Researcher: A tryptophan on a beta strand, with a histidine and several methionines nearby, marks this site on a bacterial glyoxalase.

The target sequence is: MNQMLAVRSYLLVRRSHTMRIESLKYMLMVQDMDRAVAFYRDVVGLKVNSQSPMWSELAHGNAVVALHGGGNGDFNPTGLSVQVSDVESACAEIETGGGLIRKAPGNRPGEPIKLAELADPEGNGFMMSEYVG

The starting 80-residue minibinder is: KKLTKEDLLEFVEVTLRHLYGGRVSKEEIAELIEKLKGIESLEEIAKEIKEFFEEFDLDFEKFANMVENAGFEFRKLLER

Structure prediction before any mutation:
């Protein structure tokens, strides 16, 4: 492919998209950063990309969970959802690791999904699902 | 636990970038951080942060709460 065709194609792609996303992060407020990092690293199994007293980032592939210090510990439903291969086993690991099971895994009628509702040790509510269908 | 200069500078930079990035530019944040690096007194740094928040109409009390929720003694730096 010659350089003129590559430049033209690149410009057409940029004109069809008015923004360029450089990253996506799901931010959670945490009260105890070390506890929160340990939970997402050791219990959920995310890789620590960086850690500091006010800001930490953990990842699974391209998905980043960002932890912002200064949380007050109150329950906060976040909308974070984690799909796993065995939601019952994952919930047991979460509970042993310092998380809270808010709603036990259950089938959703007419859908190929088991769903549980949880909280991390910082009060952030999240969901965990298993595709069963 | 003891608040260091480095911790406080990170607190303000992270907060401005991730919670106020729509109101304060990257350049304005960088300028503030460079100014604060030249100040040794934590009390003067805290006052400069408060003035910046007031200048940009940002929620300084929320910032102070966040620092103290993280376990650092912050508000006493502003007690004179």
């Amino acid at each position: 492919m010659n350089q003129m065709l590559a430049v033209r194609s690149y410009l057409l792609v940029r004109r069809s998209h008015t923004m360029r996303i450089e990253s996506l992060k799901y931010m959670l407020m945490v009260q105890d950063m070390d506890r929160a990092v340990a939970f997402y690293r050791d219990v959920v199994g995310l890789k620590v990309n960086s850690q500091s007293p006010m800001w930490s980032e953990l990842a699974h592939g391209n998905a980043v969970v960002a932890l912002h210090g200064g949380g007050n510990g109150d329950f906060n439903p976040t909308g974070l959802s984690v799909q796993v291969s065995d939601v019952e086993s994952a919930c047991a690991e979460i509970e042993t690791g310092g998380g809270l099971i808010r709603k036990a895994p259950g089938n959703r009628p007419g859908e190929p999904i088991k769903l549980a509702e949880l909280a991390d040790p910082e009060g952030n509510g999240f969901m965990m699902s298993e595709y069963v269908g | 636990k003891k608040l260091t200069k480095e911790d406080l500078l990170e607190f303000v930079e992270v907060t401005l970038r991730h919670l106020y990035g729509g109101r304060v530019s990257k350049e304005e944040i960088a300028e503030l951080i460079e100014k604060l690096k030249g100040i040794e007194s934590l009390e003067e740094i805290a006052k400069e942060i408060k003035e910046f928040f007031e200048e940009f109409d940002l929620d300084f009390e929320k910032f102070a709460n966040m620092v103290e929720n993280a376990g650092f003694e912050f508000r006493k730096l502003l007690e004179r």

How do they meet?

Modeller: All structures and binding effects here come from computational prediction, not from laboratory measurement. On binder helix 1, Glu10 hydrogen-bonds to target Ser52, while Phe11, Val14, His18 and Leu19 together cover target Met54, Trp55, His68 and Met27. On binder helix 4, Met66 meets target Met29, His68 and Gly70, and Asn69 lies along the target's Gly70 to Asn72 loop.

Researcher: What does Asp7Tyr + Leu19Tyr do to the binder?

Modeller: It is expected to help, and becomes the parent sequence for further mutations. Tyr7 rests on target Pro53, which aspartate only grazed. Tyr19 keeps leucine's contact with target His68 but trades Met27 for Met29. Aromatic rings plausibly suit both surfaces, though neither mutation can take sole credit.

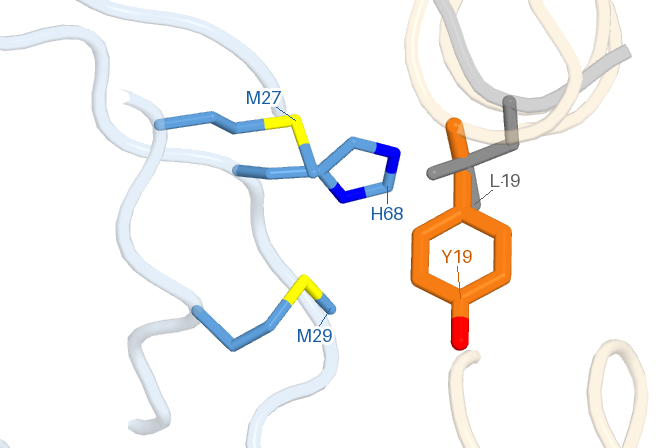
Leu19Tyr is shown with the old side chain gray, the new one orange, and target Met27, Met29 and His68 blue. Dashes in these pictures mark polar contacts in a single prediction; only those that persist from model to model count as bonds in the text.

Researcher: And His18Asn + Lys62Glu?

Modeller: This candidate scores above the parent sequence, and both mutations carry forward. Asn18 lies against target Trp55 as histidine did, and position 62 on helix 4 has no stable target contact either way. Binder Val14 loses target Met54, and binder Met66 loses target Met29, so the contacts don't explain the gain.

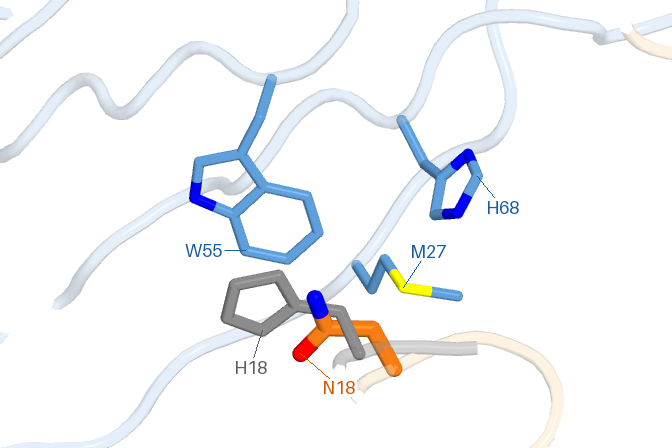
His18Asn is shown with target Met27, Trp55 and His68.

Researcher: What about Tyr7Phe + Thr15Leu?

Modeller: The predicted effect is strongly negative. Tyr7 rested on target Pro53 and Thr15 skimmed target His68, but now the binder cannot be placed reliably. Each mutation removes a hydroxyl and leucine adds bulk; either mutation could be responsible.

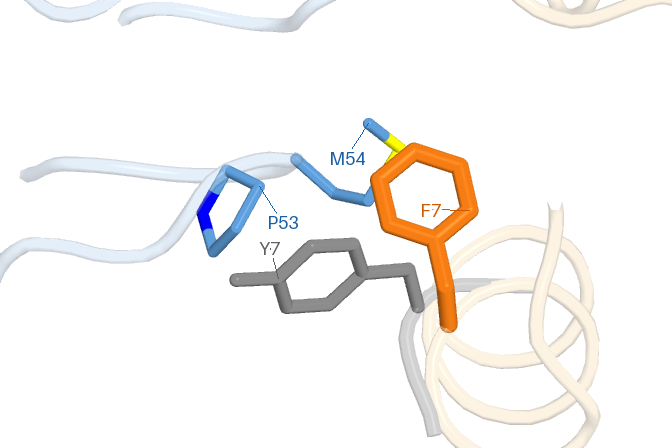
Tyr7Phe appears beside target Pro53 and Met54.

Researcher: How does Thr15Ser fare?

Modeller: It scores about level with the parent sequence, which keeps threonine. Serine also just brushes target His68, and binder Phe11 gains contact with that histidine. Threonine's methyl group seems to matter little.

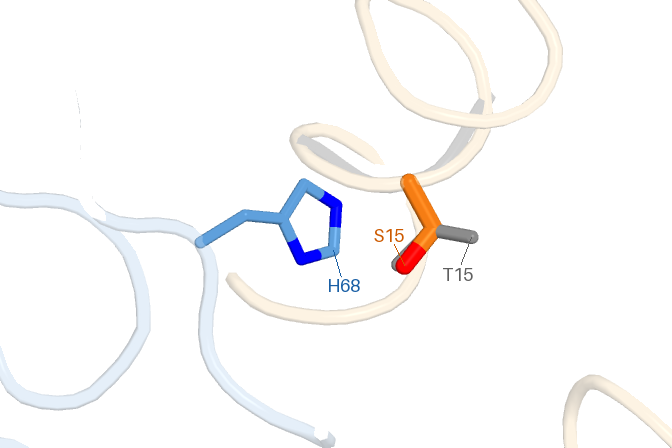
Thr15Ser is shown with target His68.

Researcher: What does Tyr7Ile do?

Modeller: It gives a better predicted binder and the new parent sequence. Isoleucine only grazes target Pro53 and Met54, giving up tyrosine's packing on the proline, while binder Ala70 on helix 4 gains contact with Met54. Perhaps the smaller side chain lets that helix settle closer.

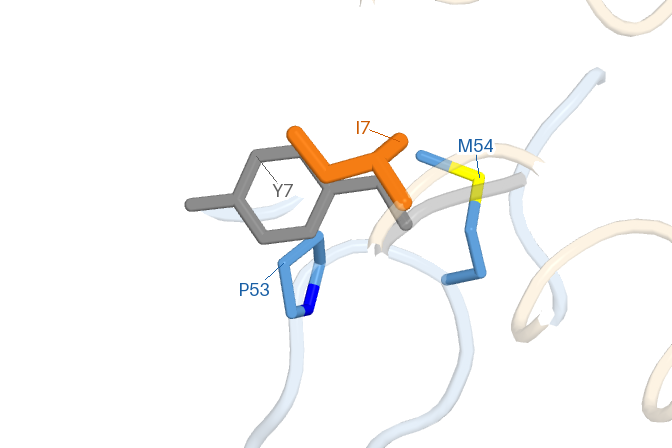
Tyr7Ile appears with target Pro53 and Met54.

Researcher: And Phe11Asp?

Modeller: It is expected to hurt badly. The phenyl ring covered target Met54, Gly69 and Gly70, and with aspartate no dependable complex emerges. A short, charged side chain is probably costly to bury against methionine and glycines, which offer no opposite charge.

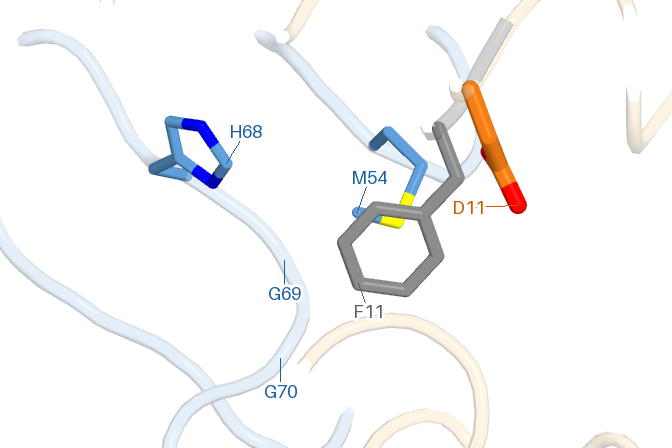
Phe11Asp is shown with target Met54, His68, Gly69 and Gly70.

Researcher: What about Glu10Asp?

Modeller: It scores far below the parent sequence. Aspartate keeps the hydrogen bond to target Ser52, meets Pro53, and bonds to the backbone of Met54 instead of packing against that residue. Other contacts shift too: binder Phe11 trades target Gly69 for Pro53, binder Val14 trades target His68 for Met54, and binder Tyr19 leaves target Met29 while gaining a hydrogen bond to His68. A side chain one carbon shorter may pull helix 1 out of position.

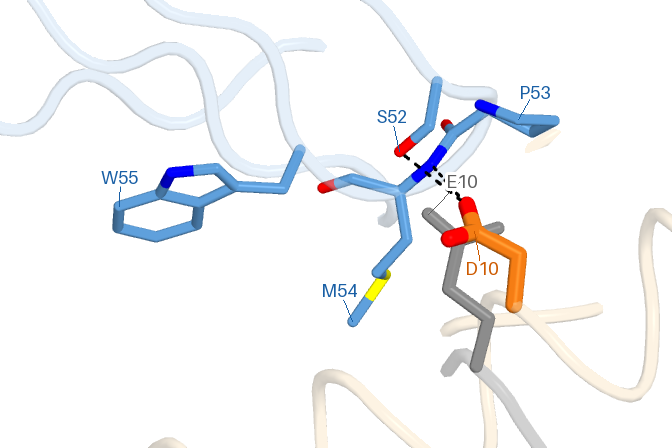
Glu10Asp appears with target Ser52, Pro53, Met54 and Trp55.

Researcher: How does Phe11Ser + Asn18Arg fare?

Modeller: It is a much poorer predicted binder. Ser11 retains target Met54 but not the glycines, and Arg18 meets target Met27 instead of Trp55. Binder Tyr19 again exchanges target Met29 for a hydrogen bond to His68, and binder Phe72 loses target Met54. Reduced nonpolar packing is a plausible cause, with neither mutation isolated.

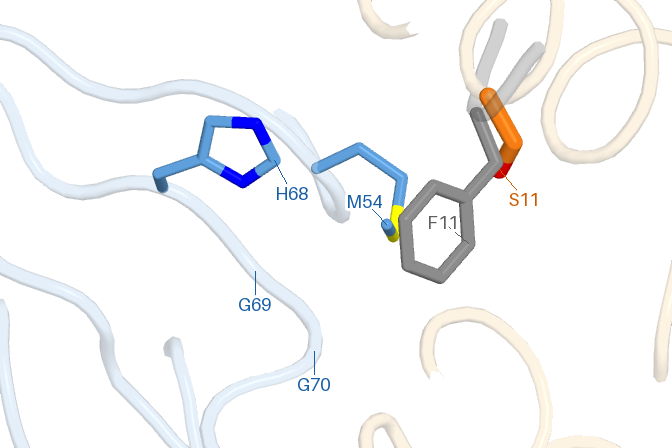
Phe11Ser is shown with target Met54, His68, Gly69 and Gly70.

Researcher: And Ile7Val + Asn18Lys?

Modeller: The predicted effect is negative. Valine skims target Pro53 and Met54 as isoleucine did, and Lys18 stays against target Trp55. The contacts don't reveal whether the smaller valine or the longer, charged lysine is responsible.

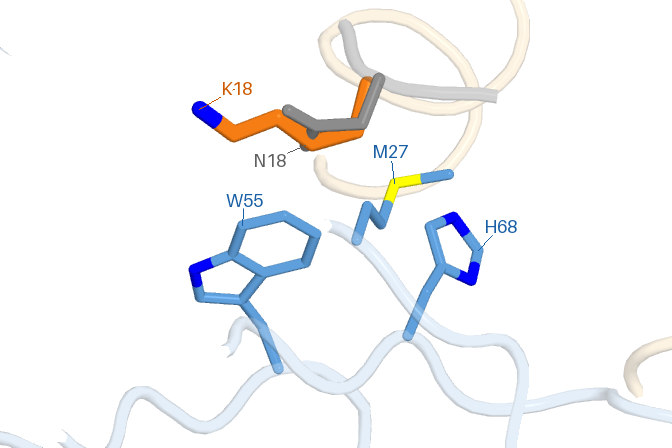
Asn18Lys appears with target Met27, Trp55 and His68.

Researcher: What does Glu10Tyr do?

Modeller: It is expected to hurt greatly. Glutamate hydrogen-bonded to target Ser52 and lay along Met54, whereas this candidate has no trustworthy bound arrangement. A rigid ring probably cannot reproduce the geometry of that flexible carboxylate side chain.

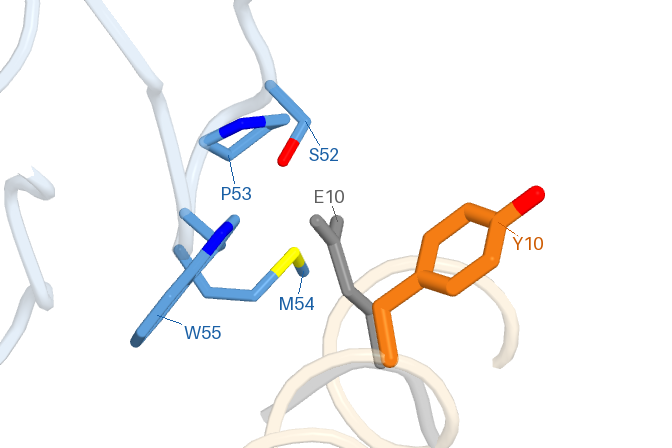
Glu10Tyr is shown with target Ser52, Pro53, Met54 and Trp55.

Researcher: What about Glu10Asp + Thr15Lys?

Modeller: The pair scores far below the parent sequence, and its placement is uncertain. It shortens the partner of target Ser52 and puts a long, charged residue where threonine brushed target His68. Glu10Asp alone is already strongly unfavorable, so lysine's share is unknown.

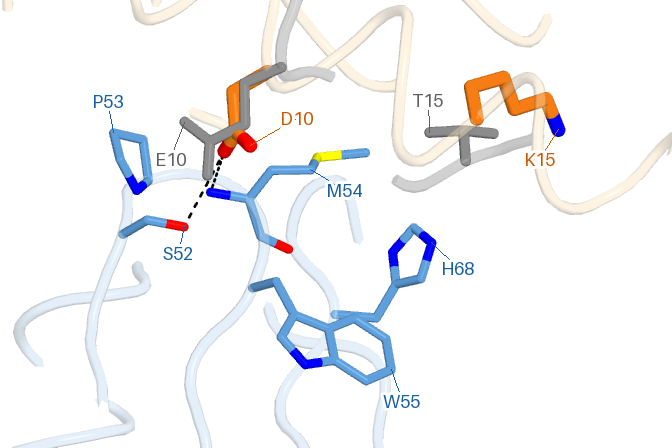
Glu10Asp + Thr15Lys appears with target Ser52, Pro53, Met54, Trp55 and His68.

Researcher: And Val14Ile + Ala70Gly?

Modeller: The predicted effect is large and negative. Ile14 keeps valine's contacts with target Trp55 and His68, while binder position 70 loses target Met54 and only grazes Gln31. Glycine removes a methyl group and tends to destabilize helices, but isoleucine could also crowd its site.

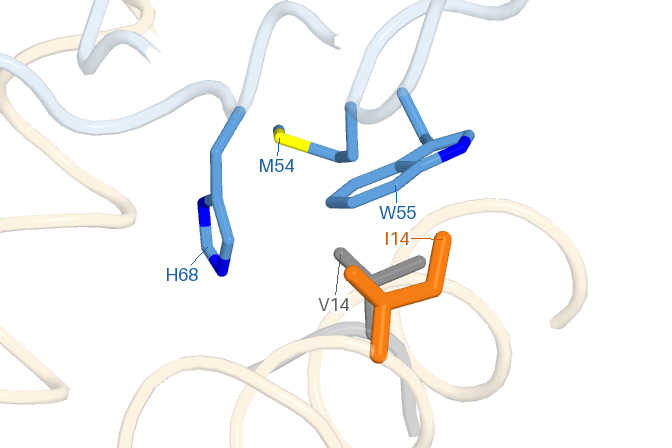
Val14Ile is shown with target Met54, Trp55 and His68.

Researcher: How does Phe11Met fare?

Modeller: The predicted effect is roughly neutral, and phenylalanine stays. Methionine holds on to target Met54 but gives up Gly69 and Gly70. This suggests that hydrophobic bulk matters more here than an aromatic ring or the glycine contacts.

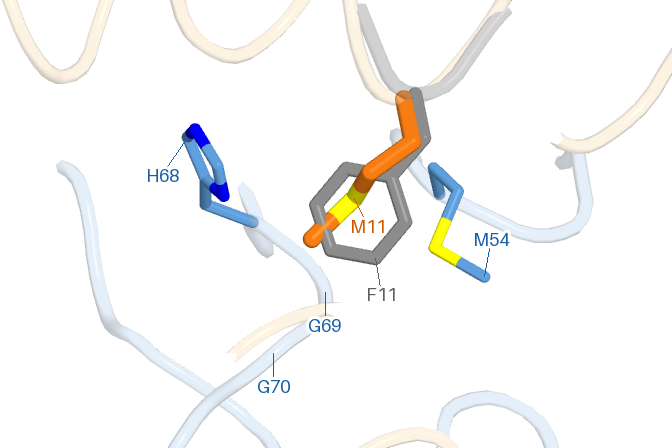
Phe11Met appears with target Met54, His68, Gly69 and Gly70.

Researcher: What does Tyr19Ala do?

Modeller: It makes a far poorer predicted binder. Tyrosine spanned target Met29 and His68, whereas alanine makes no lasting contact. A lone methyl group is presumably too short to reach them.

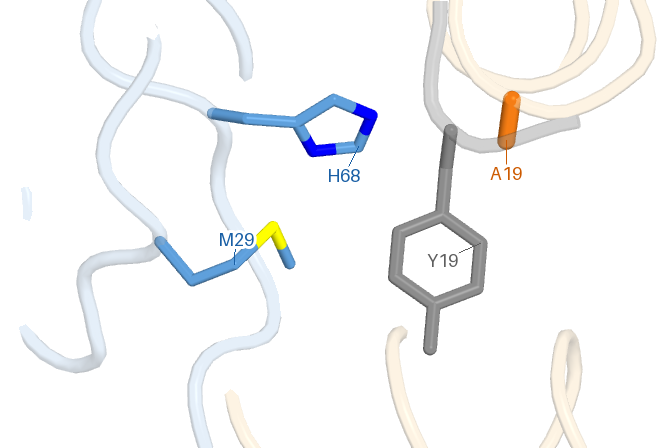
Tyr19Ala is shown with target Met29 and His68.

Researcher: What about Glu10Ile + Phe11Tyr?

Modeller: It is expected to hurt severely, and no convincing complex is predicted. Isoleucine cannot make glutamate's hydrogen bond to target Ser52, and tyrosine adds a hydroxyl to the ring that covered target Met54, Gly69 and Gly70. Either could cause the loss.

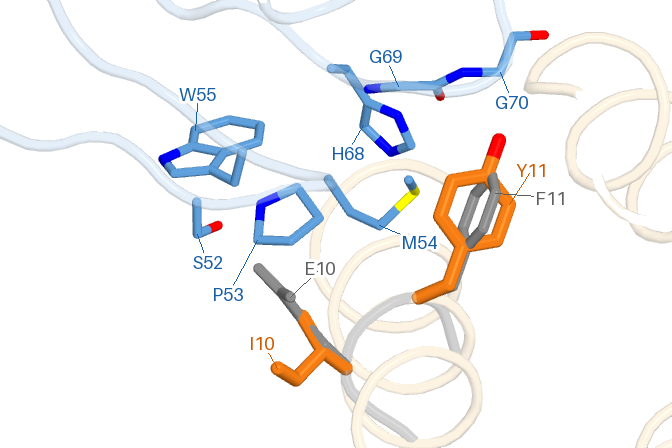
Glu10Ile + Phe11Tyr is laid onto the parent sequence's pose, with target Ser52 to Trp55 and His68 to Gly70.

Researcher: And Val14Tyr + Asn69Thr?

Modeller: This candidate scores far below the parent sequence and has no reliable placement. Tyrosine may be too large for valine's space against target Trp55 and His68. Binder Asn69 hydrogen-bonded to the backbone of target Gly70 and followed that loop, which the shorter, branched threonine may not manage. The effects cannot be separated.

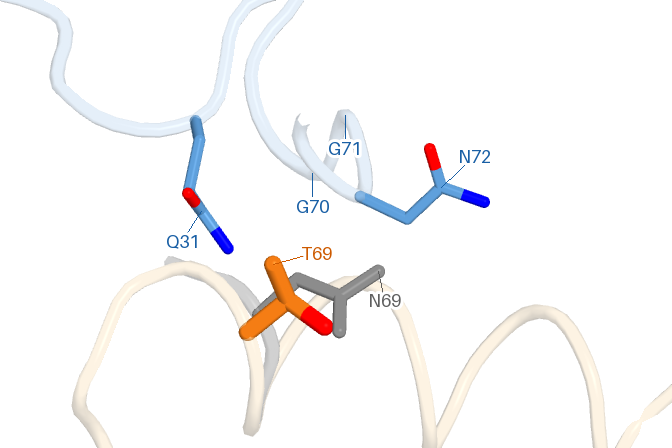
Asn69Thr is laid onto the parent sequence's pose, with target Gln31, Gly70, Gly71 and Asn72.

Researcher: How does Glu10Asp + Phe72Ile fare?

Modeller: The predicted effect is strongly negative. Position 10 loses its hold on target Ser52 and Met54, and Ile72, in a binder loop, only brushes the Met54 that phenylalanine leaned on. Binder Phe11 and Thr15 gain target His68, and binder Met66 regains target Met29, apparently without compensating. With Glu10Asp present, any cost of Phe72Ile is unclear.

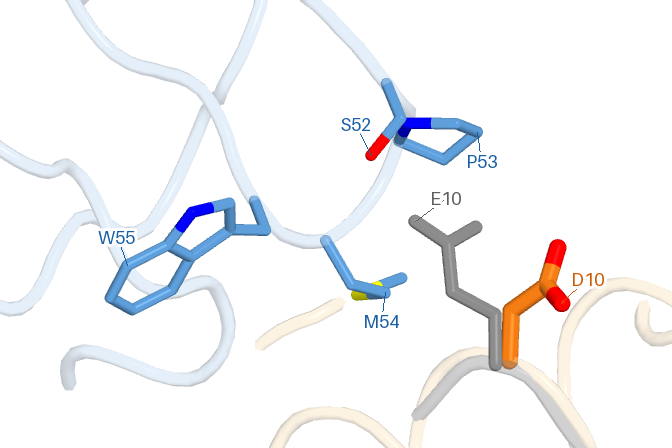
Glu10Asp is shown with target Ser52, Pro53, Met54 and Trp55.

Researcher: What does Asn18Ile do?

Modeller: It gives a much poorer predicted binder. Asparagine lay against target Trp55, but with isoleucine the binder finds no dependable position. Branching near the backbone or loss of the polar amide may be the cause; a neighboring tryptophan does not always call for a hydrophobic partner.

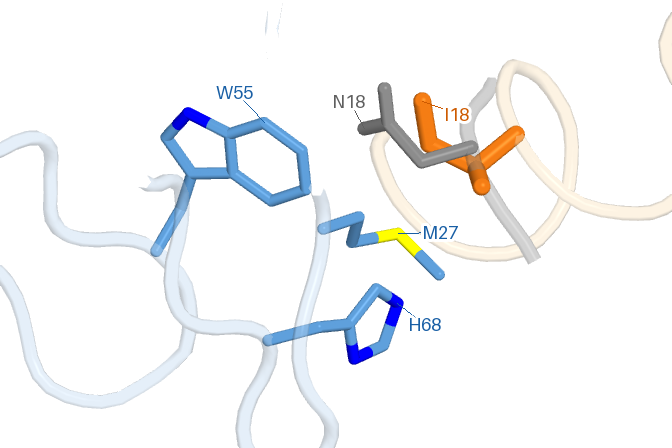
Asn18Ile appears with target Met27, Trp55 and His68.

Researcher: Which design is best overall?

Modeller: The one carrying Asp7Ile + His18Asn + Leu19Tyr + Lys62Glu relative to the start. It scores far above the starting design, and its interface is predicted with confidence.

Its sequence is: KKLTKEILLEFVEVTLRNYYGGRVSKEEIAELIEKLKGIESLEEIAKEIKEFFEEFDLDFEEFANMVENAGFEFRKLLER

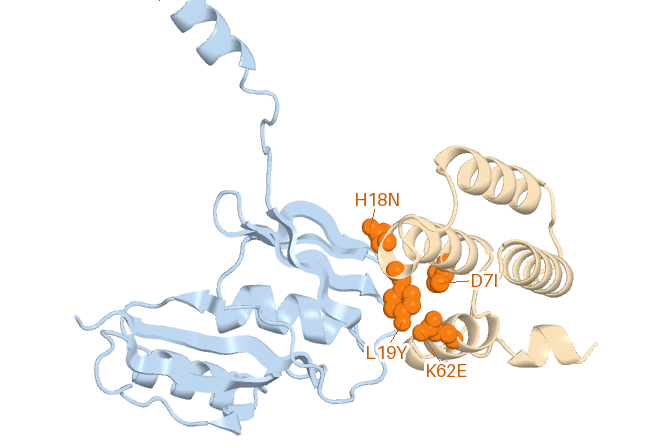
The whole complex shows the target in pale blue and the binder in pale orange, with side chains that differ from the start as orange spheres.

Researcher: So what does this target want from a binder?

Modeller: The predictions favor an interface carried largely by helix 1. They favor glutamate at binder position 10 to reach target Ser52, phenylalanine or methionine at 11 against target Met54, and tyrosine at 19 across target Met29 and His68. Small, polar asparagine is favored at 18 beside target Trp55, and isoleucine over tyrosine at 7, on the interface edge. Position 15 accepts threonine or serine.

They also favor keeping binder Val14 against target Trp55 and His68, binder Asn69 on the target's glycine loop, and binder Ala70 and Phe72 around target Met54, though that evidence comes only from paired mutations. They argue most clearly against aspartate or tyrosine at 10, aspartate at 11, isoleucine at 18 and alanine at 19, and more tentatively against long, positively charged side chains at 18.